The binder covers a patch of a luciferase domain-containing protein from Sordariomycetes, where a helix face and several neighbouring loops present a mixture of nonpolar, polar and charged side chains. All structures and binding effects described here are inferred by computation, and none has been measured.

The target sequence is: MSTTQYLVGGVVFASATLLAIAYRDYSAYCALGDHGLPGNFSGWCTQLRFTRNSRKDTTVPAPYDLATAAAAAGPHSAEAFLPAHLPARDGARPKIPGFTAPQRQVTDMASAAMKERMYGYLEALTRANPALLQYELSTLEGPVPALQLHRDQTRPKHLQRTRGEMAHIHPPDGSTHLSLSLADSRRIIETAWGQRHRLSGTMLGWGYTLVYAPRNENEFQQWKDFVAAAAKYACADIGKVQLVV

The starting design, a 70-residue minibinder, is: MSLYQVMGKYAEKLIVFPDAGVKELQADIQENKDDQNFIEFVEEMLDYMEEYEPEAADAVRKVREAVAAR

This is the structural model for those sequences.
Amino acid sequence: MSTTQYLVGGVVFASATLLAIAYRDYSAYCALGDHGLPGNFSGWCTQLRFTRNSRKDTTVPAPYDLATAAAAAGPHSAEAFLPAHLPARDGARPKIPGFTAPQRQVTDMASAAMKERMYGYLEALTRANPALLQYELSTLEGPVPALQLHRDQTRPKHLQRTRGEMAHIHPPDGSTHLSLSLADSRRIIETAWGQRHRLSGTMLGWGYTLVYAPRNENEFQQWKDFVAAAAKYACADIGKVQLVV
Amino acid sequence: MSLYQVMGKYAEKLIVFPDAGVKELQADIQENKDDQNFIEFVEEMLDYMEEYEPEAADAVRKVREAVAAR
Repeated sequence: MSTTQYLVGGVVFASATLLAIAYRDYSAYCALGDHGLPGNFSGWCTQLRFTRNSRKDTTVPAPYDLATAAAAAGPHSAEAFLPAHLPARDGARPKIPGFTAPQRQVTDMASAAMKERMYGYLEALTRANPALLQYELSTLEGPVPALQLHRDQTRPKHLQRTRGEMAHIHPPDGSTHLSLSLADSRRIIETAWGQRHRLSGTMLGWGYTLVYAPRNENEFQQWKDFVAAAAKYACADIGKVQLVV
Repeated sequence: MSLYQVMGKYAEKLIVFPDAGVKELQADIQENKDDQNFIEFVEEMLDYMEEYEPEAADAVRKVREAVAAR
């Protein structure tokens, strides 16, 4: 074979390899479903564009200058709303594909029964706090319900971008996005209970955190503490959140 | 429509096909001018794009004008 034939063959092989890699990435994106960005070529291209303004260090507890991040988040951002003791999560972190959106867990996913209990908890917390909380369709990812600050309350700075939303559960996998204080987000990441969204610190606040799907009863009880911390943070200048069991 | 649905529908077009994207969004703003959630999500998208997508600045300006004029 001539030198030219080898060069042409090399270009064809490299191009086919790049197309195969791109197709596998696209297919993995589409398998995550339609919640949030569309599960199609348009949605895949959109999340690729977000990559320029995203971070990959989502398991680094505090990759930011605290003073700058706290000023952006507003009052109470350095405050802890979690109980003082938080034992580390057992085992390895579950797999989260590297897409900028959607952020989804693809291993150690919650059972259907567990997700039912998690949604029931959000409903119960809302019922216990009818002046402070509401349970309405997510402002970020439709059509899934979300825990939100009640529409009559003045939104704190850290909830402006989410229009008052502080929690939503992902129906396929049972992972949860929470709007947390910087202190609580850091502890959750340090103890391997969660990680930041790739758009935290740009499109989303630094305290916007994914917590992993509960695998068992102990982890469900811990997850309730994470949700309660988000609610207490949201309401820190408004009123006392009544907790539920 | 959620914020991500707004982002997914409009943001790429405003960058890649700005004339078509602006025309589509201008029409949708007028059609949905009383839908406060839609309008707020469009404004949030524009705020993001103004900071992080500077090549779309002219398209962002035109869409902000349409929001104001609704």

Each design is built on and compared with the baseline, the best design so far.

What happens when the binder's tyrosine 4 goes to histidine and its glutamate 55 to serine? The design is expected to be a weaker binder, and both swaps are dropped. Neither it nor the start can be placed reliably on the target, so contacts cannot tell us whether the first-helix histidine or the loop serine is responsible.

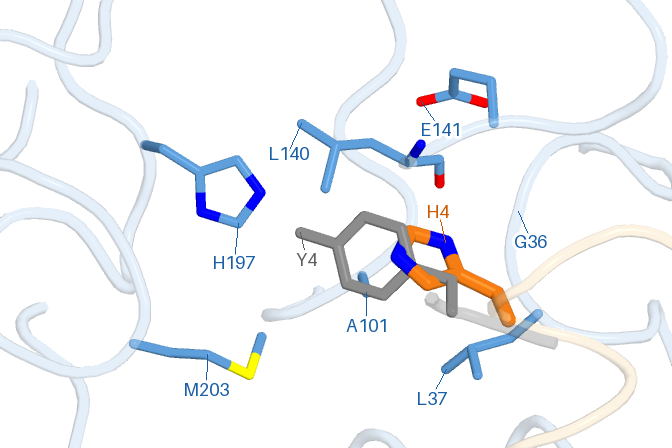
Tyrosine 4 (gray) to histidine (orange), with target residues including Leu37, Leu140 and Met203 in blue. Each close-up shows one of several predicted models, with close polar atoms joined by dashes; only those that persist from model to model count as bonds in the text.

How does glycine 8 to glutamine, in the first helix, fare? A weaker binder is expected, so glycine stays. The binding arrangement remains uncertain and offers no explanation.

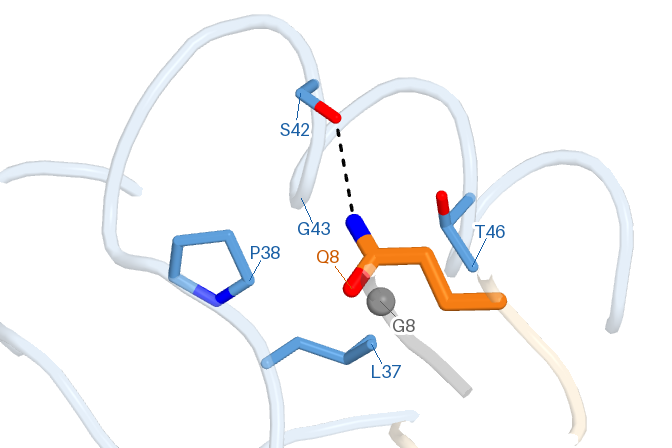
Glycine 8 to glutamine, with target Leu37, Pro38 and Ser42.

What about glutamine 5 to phenylalanine, on the same helix? Predicted binding is about the same, and the baseline stands. Again, the modelled complex is too uncertain to interpret.

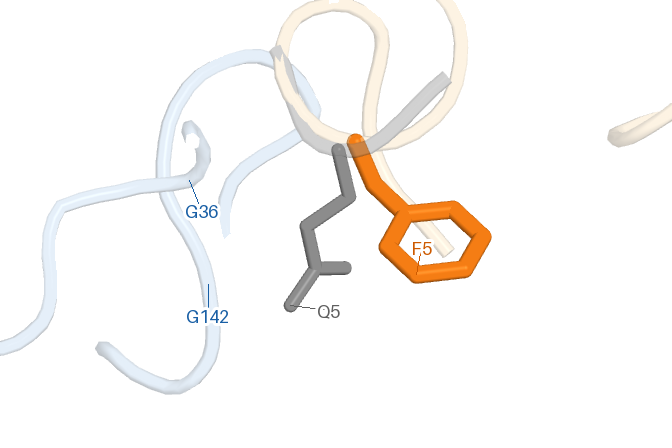
Glutamine 5 to phenylalanine, with target Gly36 and Gly142.

What follows from swapping tyrosine 4 to isoleucine? The design is expected to bind about as well as the baseline and is set aside. Ile4 rests against target Gly36 and Leu37, but tyrosine has no dependable placement for comparison.

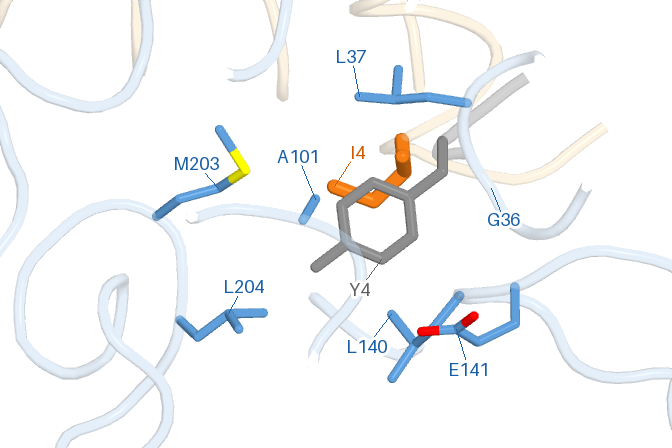
Tyrosine 4 to isoleucine, with target Gly36, Leu37 and Leu140.

How does the first helix take glutamate 12 to leucine? This design is expected to be a far stronger binder and becomes the baseline. The binder now has a defined position, with Leu12 against Cys45 and Arg49 of the target helix. Leucine probably suits the cysteine and the hydrocarbon stem of the arginine, where glutamate would bring a charge that is costly to bury.

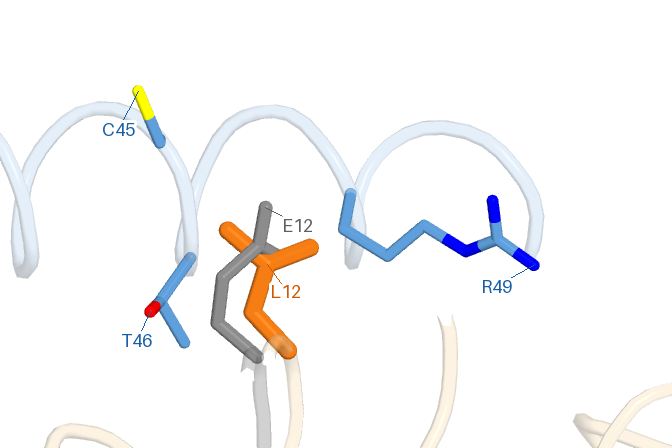
Glutamate 12 to leucine, with target Cys45, Thr46 and Arg49.

What does leucine 3 to lysine do at the start of that helix? The result is expected to be a weaker binder, so leucine remains. Lysine keeps the backbone hydrogen bond to target Thr139 and the contact with Leu140, and also touches Met203 and hydrogen-bonds to its backbone. However, binder Tyr4 loses Met203, and binder Glu44 loses its salt bridge to target Arg161. Those losses may outweigh the local gain.

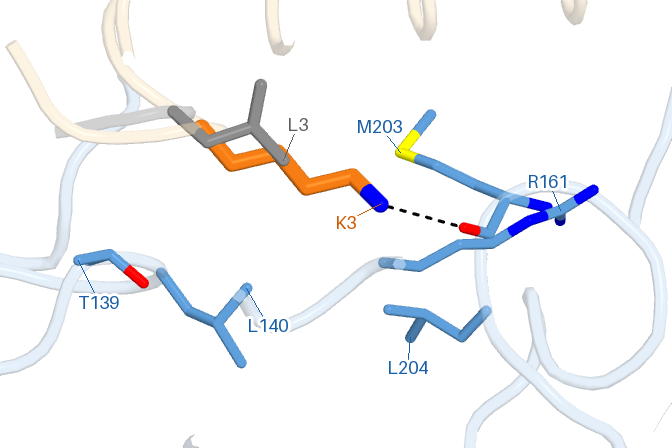
Leucine 3 to lysine, with target Thr139, Leu140, Arg161 and Met203.

Where does tyrosine 4 to phenylalanine lead? A much stronger binder is expected, and the swap is carried forward. Both residues contact target Gly36, Leu37, Ala101, Leu140 and Met203, with a backbone hydrogen bond to Leu140. Without the hydroxyl, the ring trades target Glu141 for Leu199 and Leu204, suggesting that this pocket prefers a wholly nonpolar occupant.

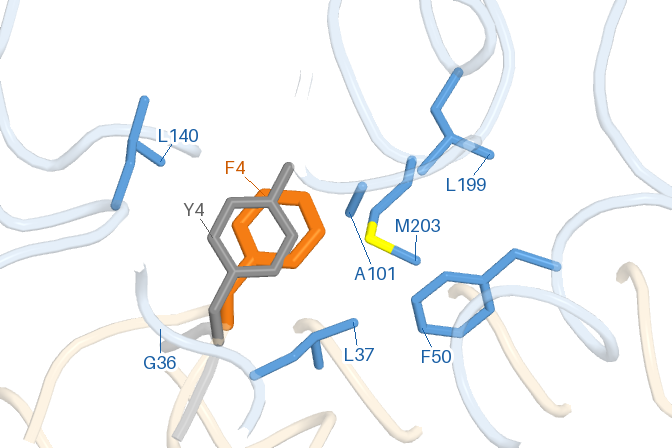
Tyrosine 4 to phenylalanine, with target Leu37, Ala101, Leu199 and Met203.

What comes of valine 16 to phenylalanine, farther along the first helix? Expected binding hardly changes, and valine stays. Valine makes no lasting contact, and the ring only grazes target Arg49, so this position seems peripheral, although binder Leu12 picks up target Thr46.

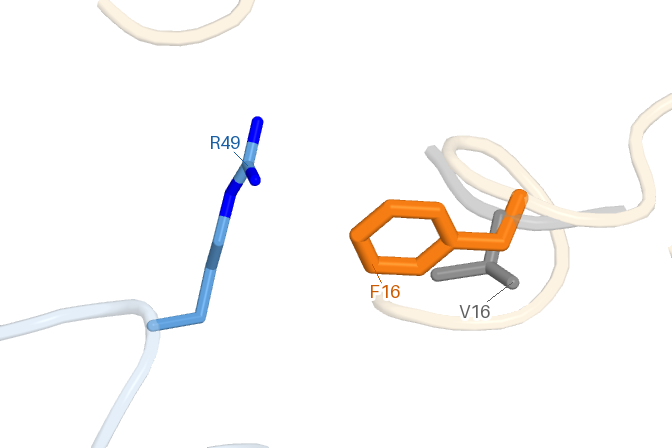
Valine 16 to phenylalanine, with target Arg49.

In the third helix, what is the effect of glutamate 44 to histidine? The design is expected to be a stronger binder and takes over as baseline. Histidine still lies against target Arg161, replaces the salt bridge with a hydrogen bond, and also bonds to the backbone of target Met203. Linking these parts of the target may more than repay the lost charge pairing.

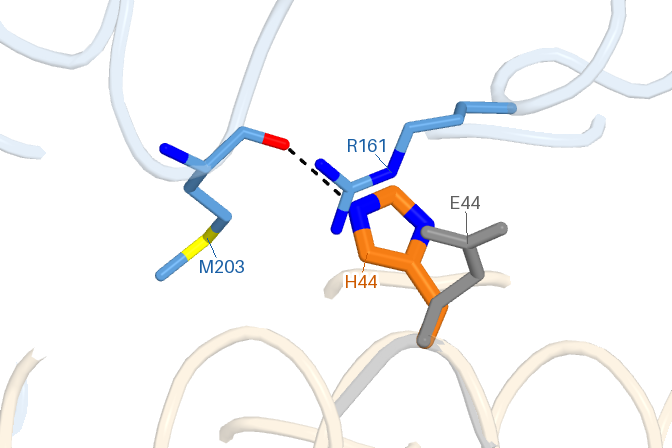
Glutamate 44 to histidine, with target Arg161 and Met203.

How does leucine 12 to histidine compare? It is expected to give a far weaker binder, and leucine is retained. Leu12 reaches target Cys45, Thr46 and Arg49, whereas histidine holds only Cys45. A flat, polar ring apparently fits here less well than a branched hydrocarbon.

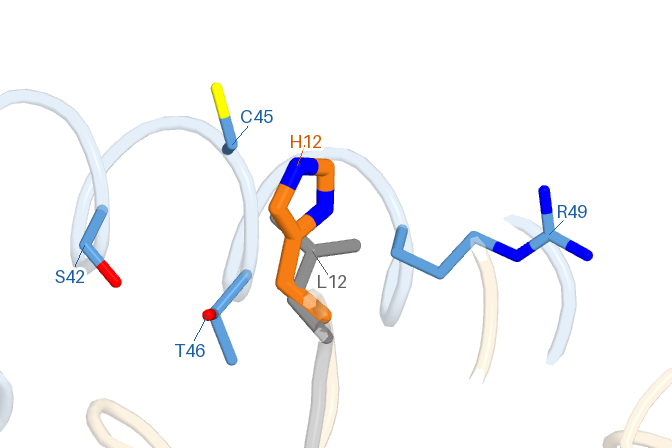
Leucine 12 to histidine, with target Cys45, Thr46 and Arg49.

What if alanine 11 to phenylalanine, in the first helix, accompanies phenylalanine 41 to serine, in the third? A stronger binder is expected, and both swaps enter the baseline. Phe11 meets target Arg49 and Phe50, where alanine had no stable contact. Position 41 exchanges packing against target Thr139 and Arg163 for a hydrogen bond to Arg163.

Elsewhere, binder Leu3 gains target Met203, binder Phe4 gains target Phe50, and binder Asn37 shifts from packing to a backbone hydrogen bond with Arg163. Binder Glu40 loses its salt bridge to Arg163, and binder Glu53 its hydrogen bond to target Asn53. Neither swap can be credited alone.

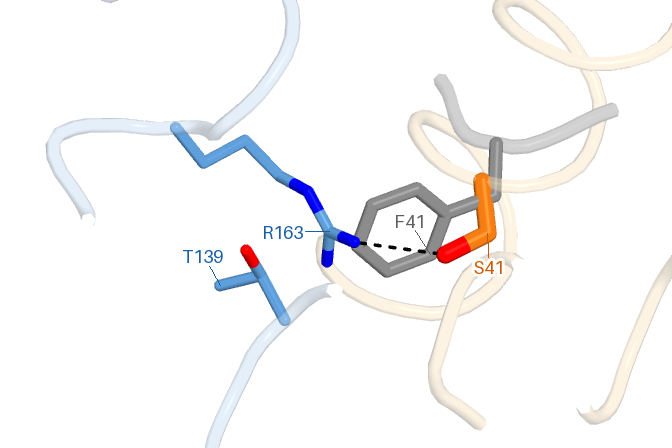
Phenylalanine 41 to serine, with target Thr139 and Arg163.

What does tyrosine 52 to histidine bring to the third helix? The design is expected to be a comparable binder, so tyrosine stays. Either residue lies against target Asn53 and Thr202 and hydrogen-bonds to Asn53, tyrosine through its backbone. That similarity may explain the tie, despite a new bond from binder Ser2 to the backbone of target Glu141.

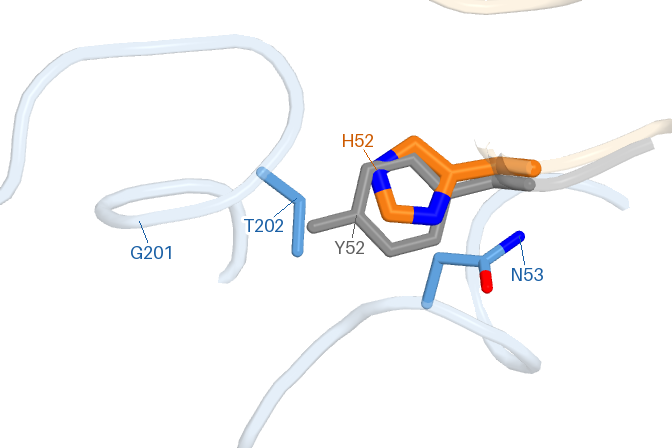
Tyrosine 52 to histidine, with target Asn53, Gly201 and Thr202.

How do phenylalanine 11 to glutamine and leucine 12 to alanine fare together? This is expected to be a much weaker binder, and neither swap is kept. Gln11 merely brushes target Arg49 and Phe50, while Ala12 loses leucine's hold on Cys45, Thr46 and Arg49. Binder Tyr52 also loses its backbone bond to target Asn53, though binder Glu40 regains its salt bridge to target Arg163. Lost nonpolar packing is the likely cause, with each swap's share unknown.

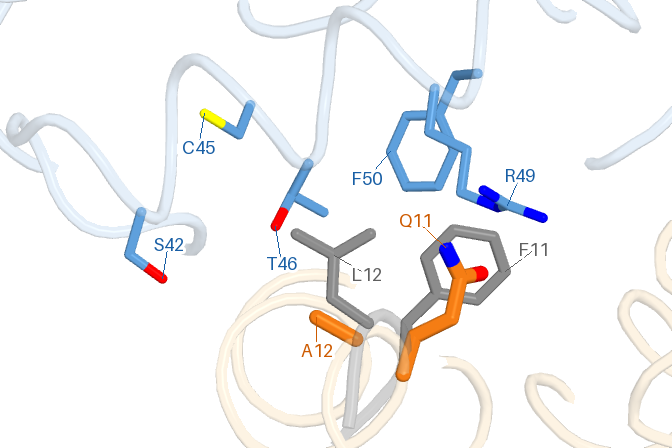
Phenylalanine 11 to glutamine and leucine 12 to alanine, with target Cys45, Thr46, Arg49 and Phe50.

What happens with phenylalanine 4 to leucine? Binding is predicted to stay roughly level, and phenylalanine remains. Leucine keeps target Gly36, Leu37 and the backbone bond to Leu140, gaining Glu141 but losing Phe50, Ala101, Leu199 and Met203. Nonpolar character may therefore matter more than the ring. Isoleucine's earlier tie with tyrosine came while the binder still carried Glu12, which may have masked any benefit.

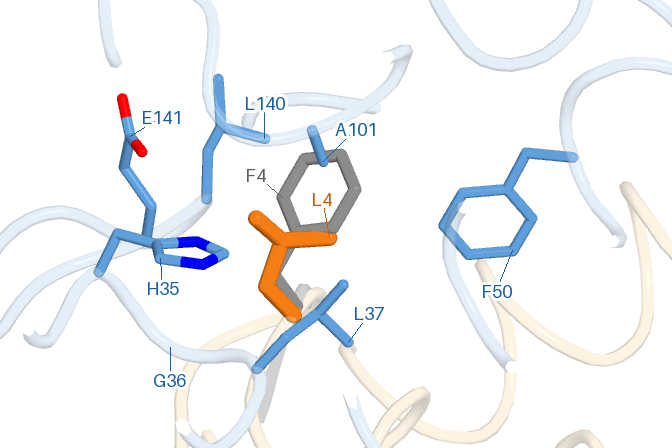
Phenylalanine 4 to leucine, with target Gly36, Leu37, Phe50 and Glu141.

What results from pairing glycine 8 to tryptophan with tyrosine 48 to histidine? The design is expected to be a weaker binder, leaving the baseline in place. Trp8 presses against target Leu37, Pro38 and Ser42, which glycine scarcely reaches, and hydrogen-bonds to Ser42. In the third helix, His48 keeps target Met203 but loses tyrosine's contacts with Thr202 and Asn53, including the hydrogen bond to the latter. That loss, the bulk at position 8, or both could be responsible.

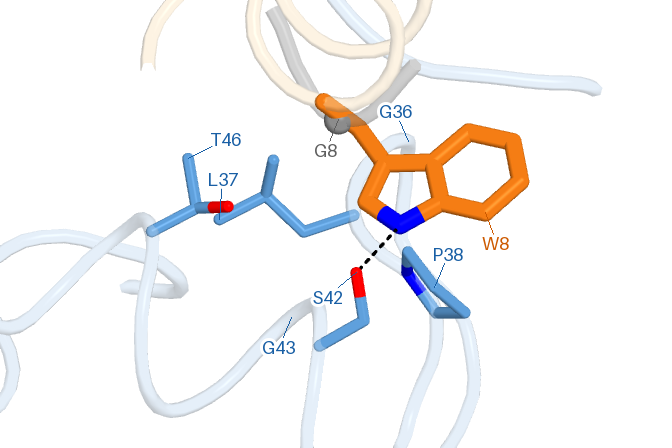
Glycine 8 to tryptophan, with target Leu37, Pro38 and Ser42.

How does serine 41 to threonine turn out? It is expected to make neither a stronger nor a weaker binder, and serine is kept. Both hydrogen-bond to target Arg163, so the extra methyl seems tolerated. A new backbone bond between binder Leu3 and target Leu140 brings no evident advantage.

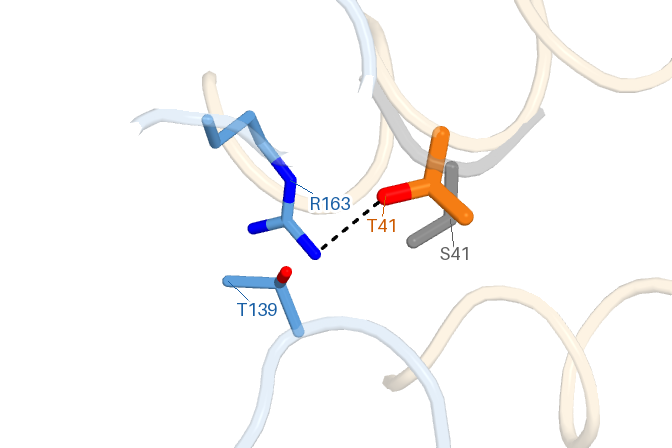
Serine 41 to threonine, with target Thr139 and Arg163.

The best design carries tyrosine 4 to phenylalanine, alanine 11 to phenylalanine, glutamate 12 to leucine, phenylalanine 41 to serine and glutamate 44 to histidine. Its interface is confidently modelled, and it is expected to be a far stronger binder than the start.

Its sequence is: MSLFQVMGKYFLKLIVFPDAGVKELQADIQENKDDQNFIESVEHMLDYMEEYEPEAADAVRKVREAVAAR

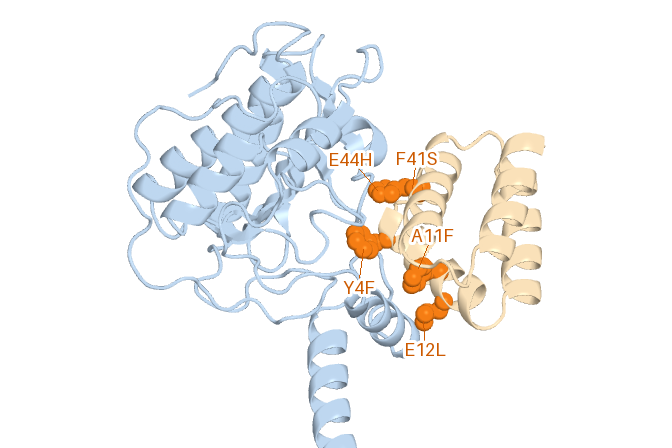
The whole final complex, with the target pale blue, the binder pale orange and side chains that differ from the start as orange spheres.

Against this target, the predictions favor a nonpolar face on the binder's first helix. The clearest preferences are leucine at position 12, against target Cys45, Thr46 and Arg49, and phenylalanine or leucine at position 4, beside target Gly36 and Leu37. Binder Leu3, Met7 and Phe11 extend this face, while the backbone at positions 3 and 4 bonds to target Thr139 and Leu140.

On the third helix, they favor hydrogen-bonding side chains: histidine at 44 between target Arg161 and Met203, serine or threonine at 41 toward Arg163, and tyrosine at 48 with tyrosine or histidine at 52 beside Asn53. Support for binder Phe11, Tyr48 and a small residue at 41 rests on paired swaps. Binder Glu40, Glu53 and Glu55 form salt bridges with target Arg155, Arg49 and Arg52 respectively, though their separate worth is untested.

The predictions argue against glutamate or histidine at binder position 12, tyrosine at 4, lysine at 3 and glutamine at 8, and against adding a contact at the expense of those already in place.